# Shaping a minibinder for a Rhodococcus DUF3168 protein

The target is a DUF3168 domain-containing protein from Rhodococcus: MSALVVPHPAQAVAITAVTERLPTEYANAWVAGEIPDKRRPLMVRITRIPGGGVPHHGATDHANYIVECWAADEPAAERFSTYIGALWRSLPGQWAAGAFIRYAKCTAAYSWPDPDQSRHDQARWQFTAELDIKVD

The starting design is a 76-residue minibinder: MERFDIKDDESRDKVMDVVEEIQKKNGKVLKLAPDDEDYIIVVKFASGSFMYIPDVGSFANEEDFKAFLELLKSLQ

Predicted complex (target, then binder):
């Protein structure tokens, strides 16, 4: 009887990969799958989305994500999200949450106004992203 | 400096599997972003991303370096 081969939890891989690699400037940013009850000055929400695939054993798990970045204003959110995108593109060849990342890509970030933006005084910029995660 | 162009995802995965094994042996993470340093090997992937090998010290031994180089040559 063969043992089950279960892909790594792709959302956890992405959250850990970003959290562990934040520079001193952004070290206190919130990075998670959901927004905290008390908003932080800098926040990243990483959400898995459809469009990837769960391949055969020993293959690559193609995980797709939306990455949302909040900061105090539009220029700050653009700078922050642009940095997170560059960080994302540097992930190939690295480990996160016990998983080996074979490839990573993402789109350029764009402004995506939050309907509640005026109540929270934060700008949101986002991009779509992918990780190719080794299964095993 | 030698340059290699890896043109499909299957070939990329073969390269990255070897990179994973080399890093386990050596404890180093290879640079995958450009900087101003000299490199002995540059690999371009189909996505447009690059992998840069700064020197033979990236490998645990000369045999691993030669095997990696032969793999890259075989994928051209």
């Amino acid at each position: 009887m063969s043992a089950l081969v279960v892909p790594h939890p792709a959302q956890a891989v992405a959250i850990t990969a970003v959290t562990e690699r934040l520079p001193t400037e952004y070290a206190n940013a919130w990075v998670a799958g959901e927004i905290p009850d008390k908003r932080r000055p800098l926040m990243v929400r990483i959400t898995r989305i459809p469009g990837g695939g769960v391949p055969h054993h020993g293959a690559t798990d193609h995980a797709n994500y939306i990455v949302e970045c909040w900061a105090a204003d539009e220029p700050a959110a653009e700078r922050f999200s642009t940095y997170i995108g560059a960080l994302w593109r540097s992930l190939p060849g690295q480990w996160a949450a016990g998983a080996f990342i074979r490839y990573a890509k993402c789109t350029a970030a764009y402004s995506w106004p939050d309907p509640d933006q005026s109540r929270h005084d934060q700008a949101r910029w986002q991009f779509t992203a992918e990780l190719d995660i080794k299964v095993d | 400096m030698e340059r290699f162009d890896i043109k499909d995802d299957e070939s990329r995965d073969k390269v990255m599997d070897v990179v994973e094994e080399i890093q386990k042996k050596n404890g180093k993470v290879l640079k995958l972003a450009p900087d101003d340093e000299d490199y002995i090997i540059v690999v371009k992937f189909a996505s447009g991303s690059f992998m840069y090998i700064p020197d033979v010290g990236s490998f645990a031994n000369e045999e691993d370096f030669k095997a990696f180089l032969e793999l890259l040559k075989s994928l051209q």

The site on the target includes a helical stretch with A86, R89 and S90, the loop residues P92 and D136, and strands carrying G93 to W95, F100 to K105, D132 and K134. It mixes aromatic rings with charged side chains, most of them positive.

All structures and outcomes here are computed predictions, plausible but untested by measurement. Each round mutates the best binder so far, called the incumbent.

## The binder's strands and first helix

What does I41L do in the binder's second strand? It is predicted to bind better and becomes the incumbent. The starting design has no reliable placement on the target, whereas this variant has one. L41 makes no stable contact with the target, so contacts do not explain the gain, though moving the side chain's branch point may help the binder's own packing.

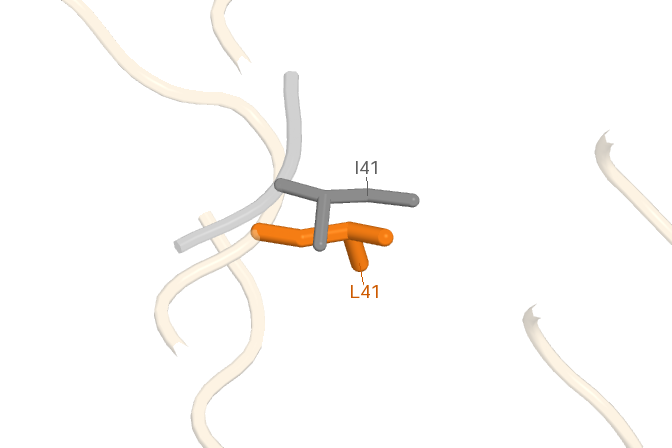
I41L is shown with no target residue near enough to draw; close-ups color the old side chain gray, the new one orange and any target residues blue. Only one of the repeated predictions is pictured each time, with dashes for its possible hydrogen bonds; the text counts only contacts that most of the models share.

Does adding a hydroxyl with F50Y, in the third strand, make a difference? Predicted binding is about the same, and the incumbent stays. Neither ring holds a contact with the target in this pose.

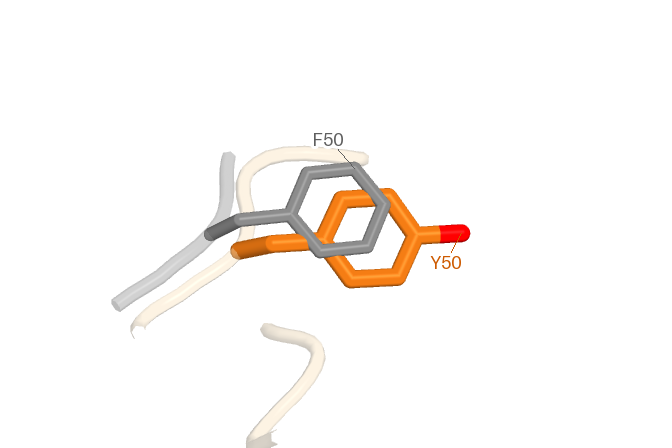
F50Y is shown with no target residue in drawing range.

How does E20M fare in the first helix? This variant is predicted to bind worse, and its placement becomes uncertain. Binder E20 hydrogen-bonds to target W95, rests against W95 and F100, and forms a salt bridge with target K134. Methionine can lie against rings but carries no charge, so the lost polar interactions probably matter.

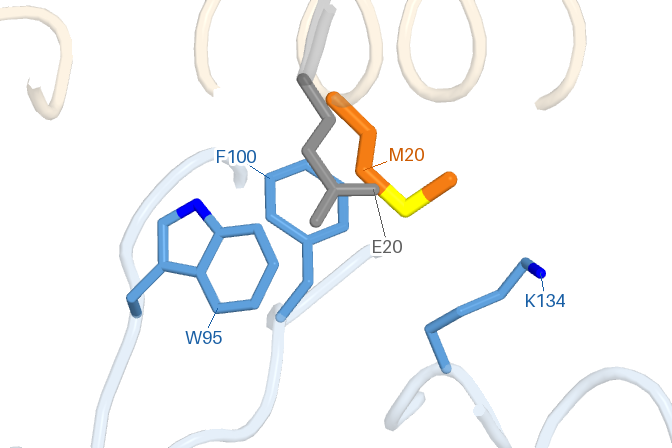
E20M is shown beside target W95, F100 and K134.

## The loops and their neighbors

What if the loop mutations K28P and S47N arrive together with F50Y? The design is predicted to bind far better, and all three are carried forward. The binder shifts on the target. P28 lies against target W95, where the lysine had no lasting contact. N47 keeps the serine's hydrogen bond to target Y103 but leans on target K105 instead of that ring. Position 50, previously idle, now meets the target's helix: Y50 hydrogen-bonds to the backbone of A86, pairs backbone to backbone with R89, and nestles against R89 and S90.

The binder's helix changes partners too. R12 loses its salt bridge to target D132, and D13 trades a hydrogen bond to target T60 for a backbone hydrogen bond to target R102. Binder V19 reaches target F100, while binder E20 gains a salt bridge to R102. No single mutation can take the credit, but tyrosine 50 shows how a side chain's role depends on the pose.

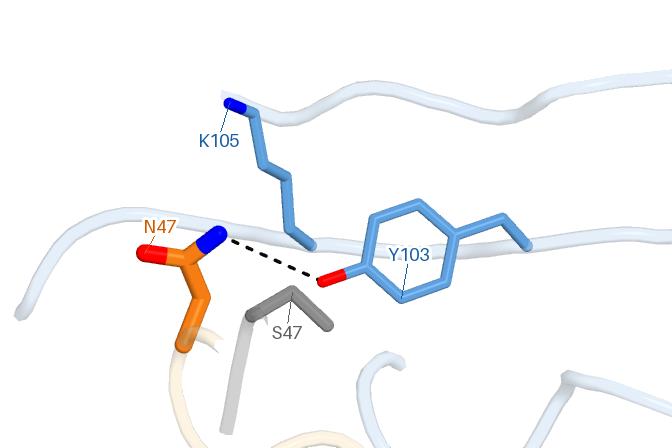
S47N is shown with target Y103 and K105, the old binder overlaid on the new pose.

What follows from L32E in a loop, V42E in the second strand and Y50V? The variant is predicted to bind far worse and has no dependable pose. In the incumbent, L32 touches target R21 and Y50 engages the target's helix, while V42 has no steady partner across the interface. Losing the ring could be responsible, as could putting charges in place of two hydrophobic residues.

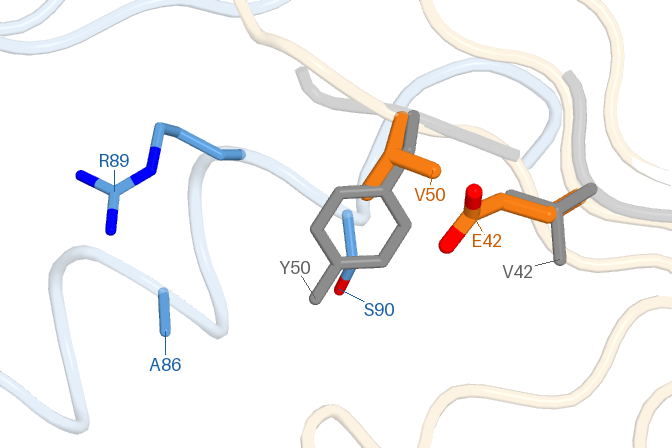
Y50V and V42E are shown with target A86, R89 and S90.

How do R12K and E20D in the helix combine with L30D in a loop? Predicted binding is far worse, with no clear placement. Binder R12 had rested on target Y103, L30 on target G93, and E20 had bridged target R102 and K134. Aspartate keeps glutamate's charge but is one carbon shorter and may not span both partners, although this round cannot separate the three mutations.

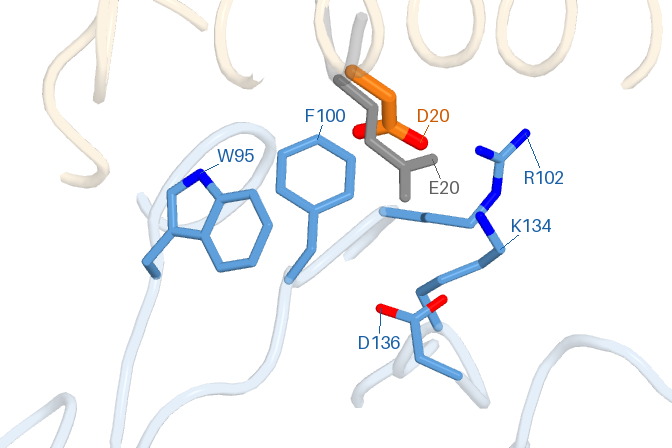
E20D is overlaid on the earlier pose, near target W95, F100, R102, K134 and D136.

What does the loop mutation N61P bring? It is predicted to bind far worse, and the binder no longer finds a convincing position. N61 has no stable target contact, so the interface offers no explanation. Proline restricts the backbone and lacks an amide hydrogen, which might disturb the binder's fold.

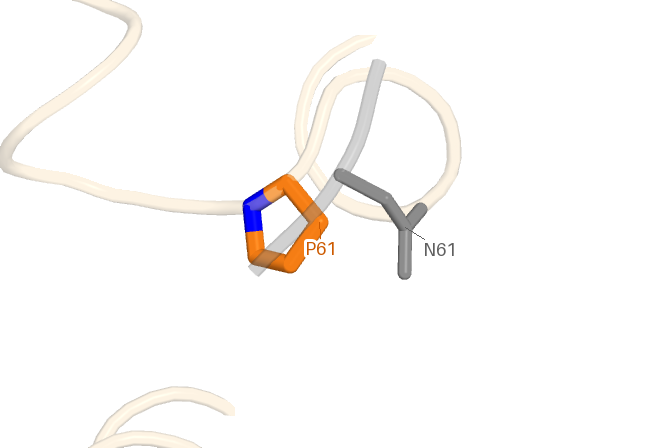
N61P is overlaid on the earlier pose, with no target residue close enough to show.

## Around the target's strands

What happens with F45M in the second strand? The result is predicted to bind far worse. Binder F45 sits against target P92 and Y103, whereas methionine holds neither. The pose shifts, restoring the binder's older links to target D132 and T60 and breaking the newer ones from V19 to target F100 and from D13 and E20 to target R102. The flat, rigid ring seems to help set the whole binder's position.

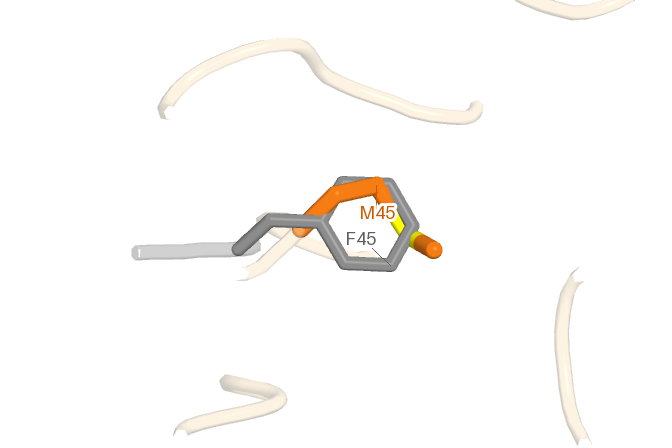
F45M is shown with the old binder overlaid on the new pose and no target residue in range.

How does the helix respond to D17E, E20Q and K24V? Binding is predicted to be far worse, and no trustworthy pose remains. Binder D17 and E20 both formed salt bridges with target R102, and E20 another with target K134. The mutations lengthen one acid and neutralize the other, plausibly weakening that network. Valine removes a positive charge near K134, but it is also a poor helix former.

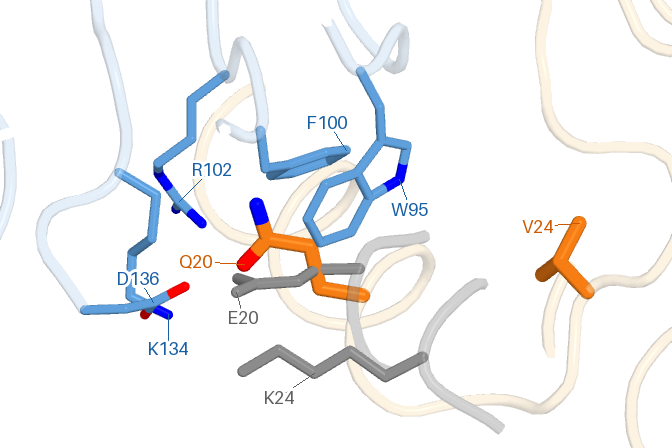
E20Q and K24V are overlaid on the earlier pose, beside target W95, F100, R102, K134 and D136.

What about reversing one charge with K24E? The variant is predicted to bind worse. Binder K24 lies near the similarly charged target K134, yet glutamate forms no lasting contact in its place. Binder Q23 gains a hydrogen bond to target W95 and binder S49 reaches target P92, so the contacts leave the decline unexplained. An apparent repulsion is evidently a poor guide on its own.

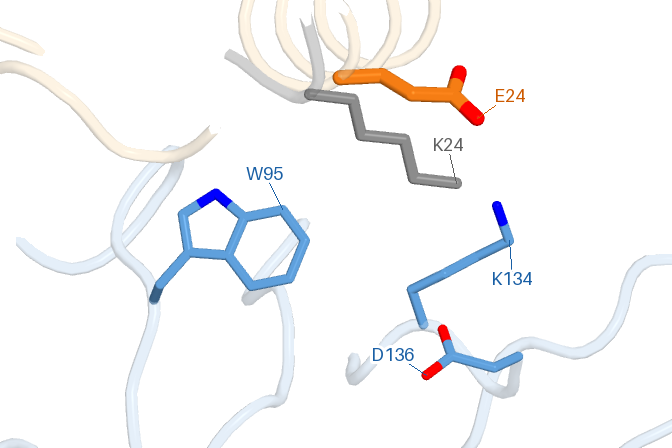
K24E is shown with target W95, K134 and D136.

## The rim and the aromatic contacts

Does the polar loop mutation L32Q change things? It is predicted to bind worse. Leucine rests against target R21, while glutamine only grazes target R21, Y83, L87, S90 and Q94. Binder A46 also loses a backbone hydrogen bond to target Y103, although binder N47 and S49 gain contacts. These mixed changes point to no single cause.

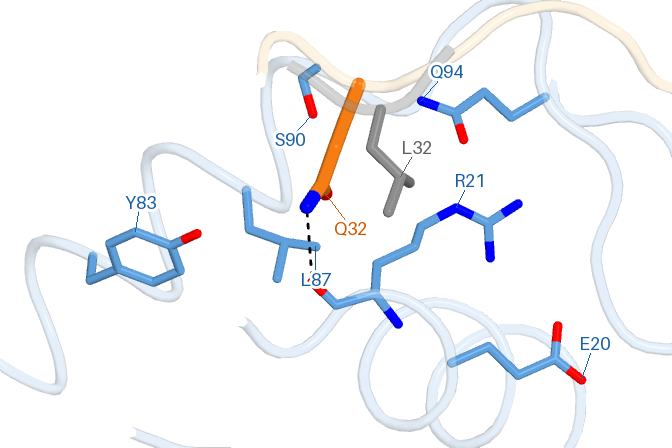
L32Q is shown among target E20, R21, Y83, L87, S90 and Q94.

Where do L32P, N47S and Y50P lead together? They give a design predicted to bind far worse. Binder P32 touches target S90 and S47 makes a backbone hydrogen bond to target Y103, but position 50 lets go of the target's helix. The binder again slides toward target D132 and T60. Proline has neither an aromatic ring nor a backbone hydrogen to donate, making Y50P a reasonable suspect.

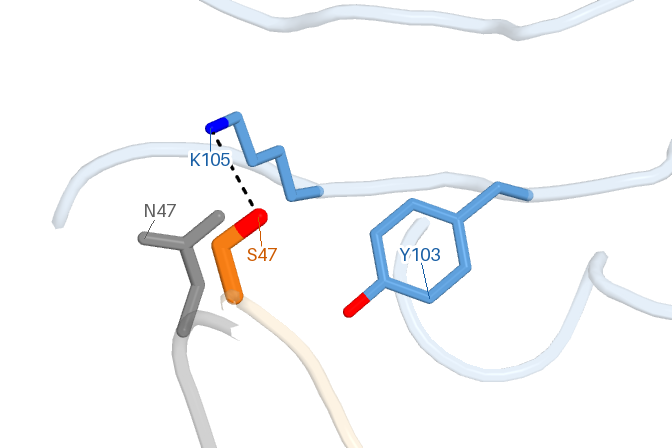
N47S is shown with target Y103 and K105, the old binder superposed on the new pose.

How does K24F, an aromatic residue on the helix, perform? It is predicted to bind far worse, with the placement left unresolved. As with glutamate and valine, removing the positive charge near target K134 brings no benefit. Lysine's long, flexible chain may suit this spot, though its contacts here do not establish why.

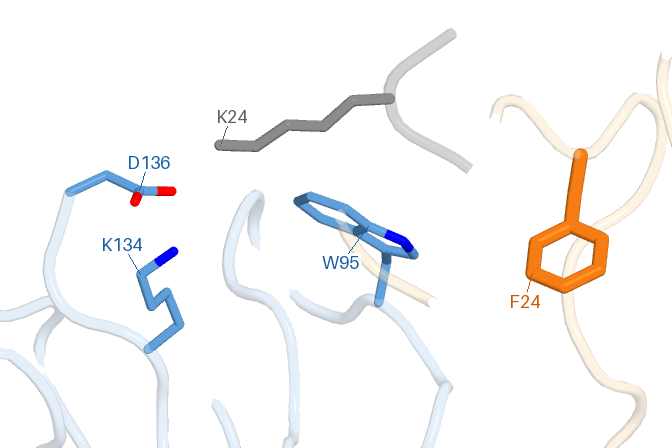
K24F is overlaid on the earlier pose, near target W95, K134 and D136.

What does L32P do alone? Predicted binding is essentially unchanged, so the incumbent keeps leucine. Proline preserves the contact with target R21 and adds one with target Q94. This suggests that the earlier loss with L32P owed more to its companions, N47S and Y50P.

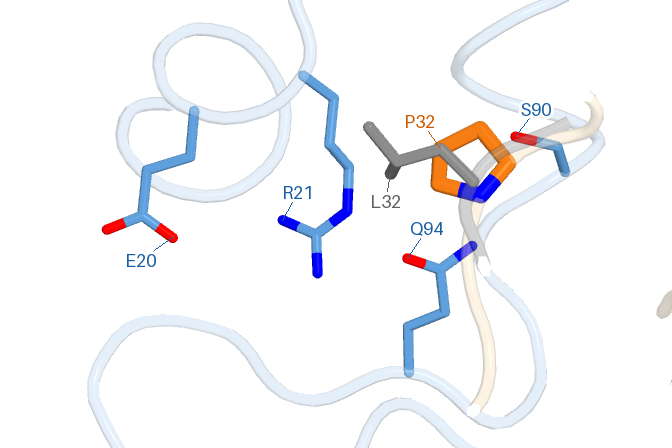
L32P is shown with target E20, R21, S90 and Q94.

What comes of R12L, L30D and N47K? The variant is predicted to bind about as well as the incumbent and is not kept. Binder L12 rests on target Y103 as arginine did, D30 loses touch with target G93, and K47 only brushes target Y103 and K105. Binder Y50 gives up several helix contacts, while new packing joins binder M16, E20 and K31 to target G93, W95 and R21, respectively. Gains may offset losses. Since L30D is tolerated here, E20D looks a likelier cause of the earlier loss with R12K, E20D and L30D.

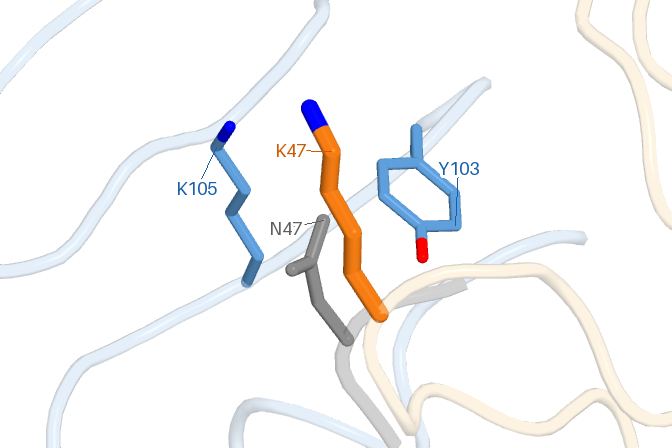
N47K is shown beside target Y103 and K105.

How does leucine compare with phenylalanine in F45L? Predicted binding is far worse, and the binder cannot be placed reliably. Both leucine and methionine now fall short, suggesting that the surface formed by target P92 and Y103 needs a ring's size and shape as well as hydrophobicity.

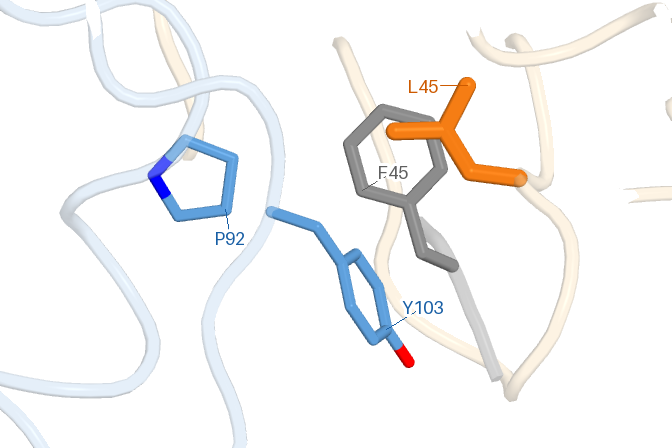
F45L is shown with target P92 and Y103.

And Y50V by itself? It too is predicted to bind far worse, without a settled pose. Valine suits strands and can still make backbone hydrogen bonds, but it probably cannot cover target R89 and S90 or reach A86. This mutation alone suffices for a loss like the one seen alongside L32E and V42E, whose own effects remain unknown.

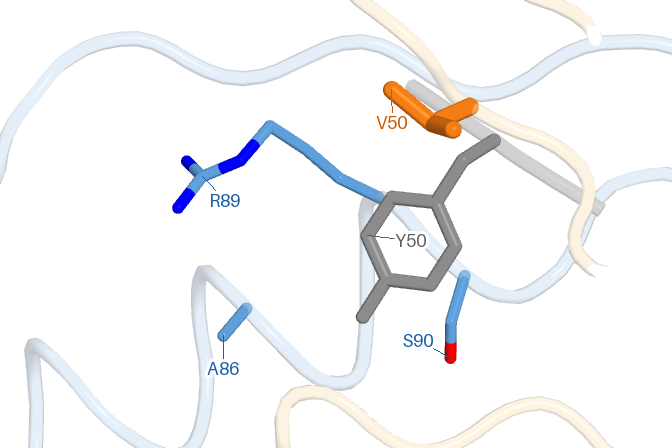
Y50V is shown beside target A86, R89 and S90.

What is the effect of R12H, P28Q and S49D? The combination is predicted to bind far worse and leaves the pose in doubt. Binder R12 had touched target Y103, and P28 target W95. In the third strand, S49 lay against target R89 and hydrogen-bonded to the backbone of target A104. Aspartate cannot donate a hydrogen bond as serine's hydroxyl does, which may matter, but any of the three could contribute.

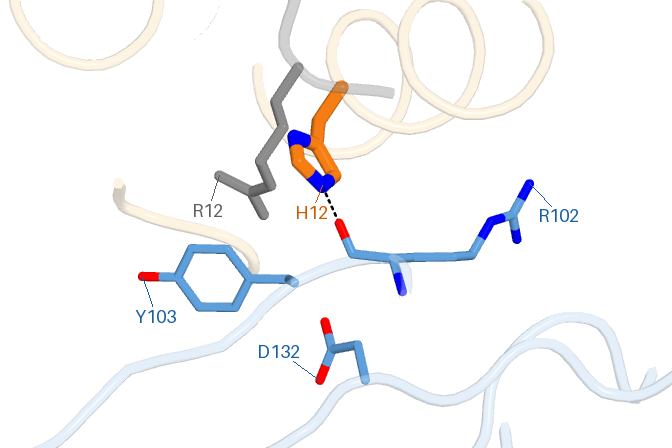
R12H is shown with target R102, Y103 and D132.

How does the loop take L32N? The design is predicted to bind better and becomes the incumbent. Asparagine gives up leucine's contact with target R21 and only skims target S90 and Q94, while binder E20 gains packing against target W95. Polarity alone cannot explain this, since glutamine does worse. The shorter side chain may favor a loop shape that seats the binder differently.

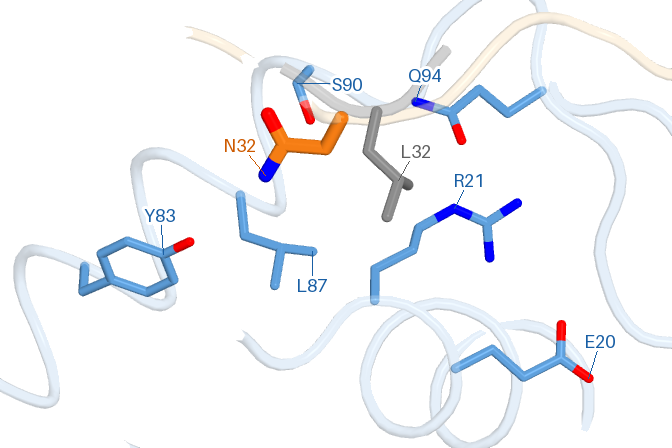
L32N is shown among target E20, R21, Y83, L87, S90 and Q94.

## The whole interface

The best design carries I41L, K28P, L32N, S47N and F50Y, and is predicted to bind far better than the start: MERFDIKDDESRDKVMDVVEEIQKKNGPVLKNAPDDEDYILVVKFANGSYMYIPDVGSFANEEDFKAFLELLKSLQ

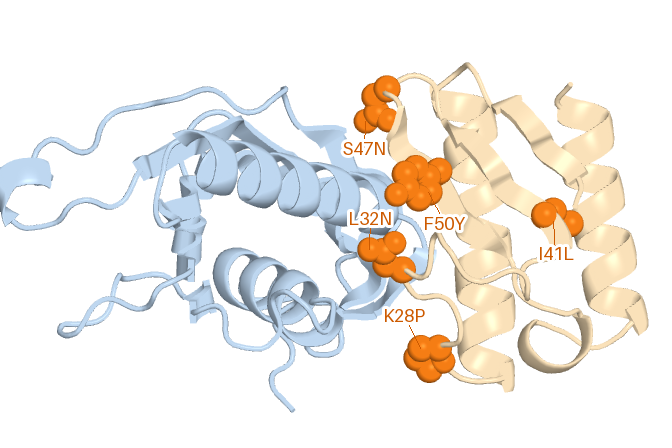
The final complex is shown with the target pale blue, the binder pale orange and the side chains that differ from the start as orange spheres.

Along the binder's helix, the predictions favor acids at 13, 17 and 20 facing target R102, with a full-length glutamate at 20 that also reaches target K134. Hydrophobic M16 and V19 on the binder cover target F100, while Q23 and K24 lie against target W95.

In the binder's strands, they favor phenylalanine at 45 against target P92 and Y103, and tyrosine at 50 against target A86, R89 and S90. Small polar residues at 47 and 49 hydrogen-bond to the backbone of target A104, and binder M51 covers target P92 and G93. Leucine at 41 and asparagine at 32 are preferred despite little or no direct contact.

The predictions argue against removing the rings at binder positions 45 and 50, neutralizing or probably shortening glutamate 20, replacing lysine 24 merely because a like charge is nearby, and putting proline at 61.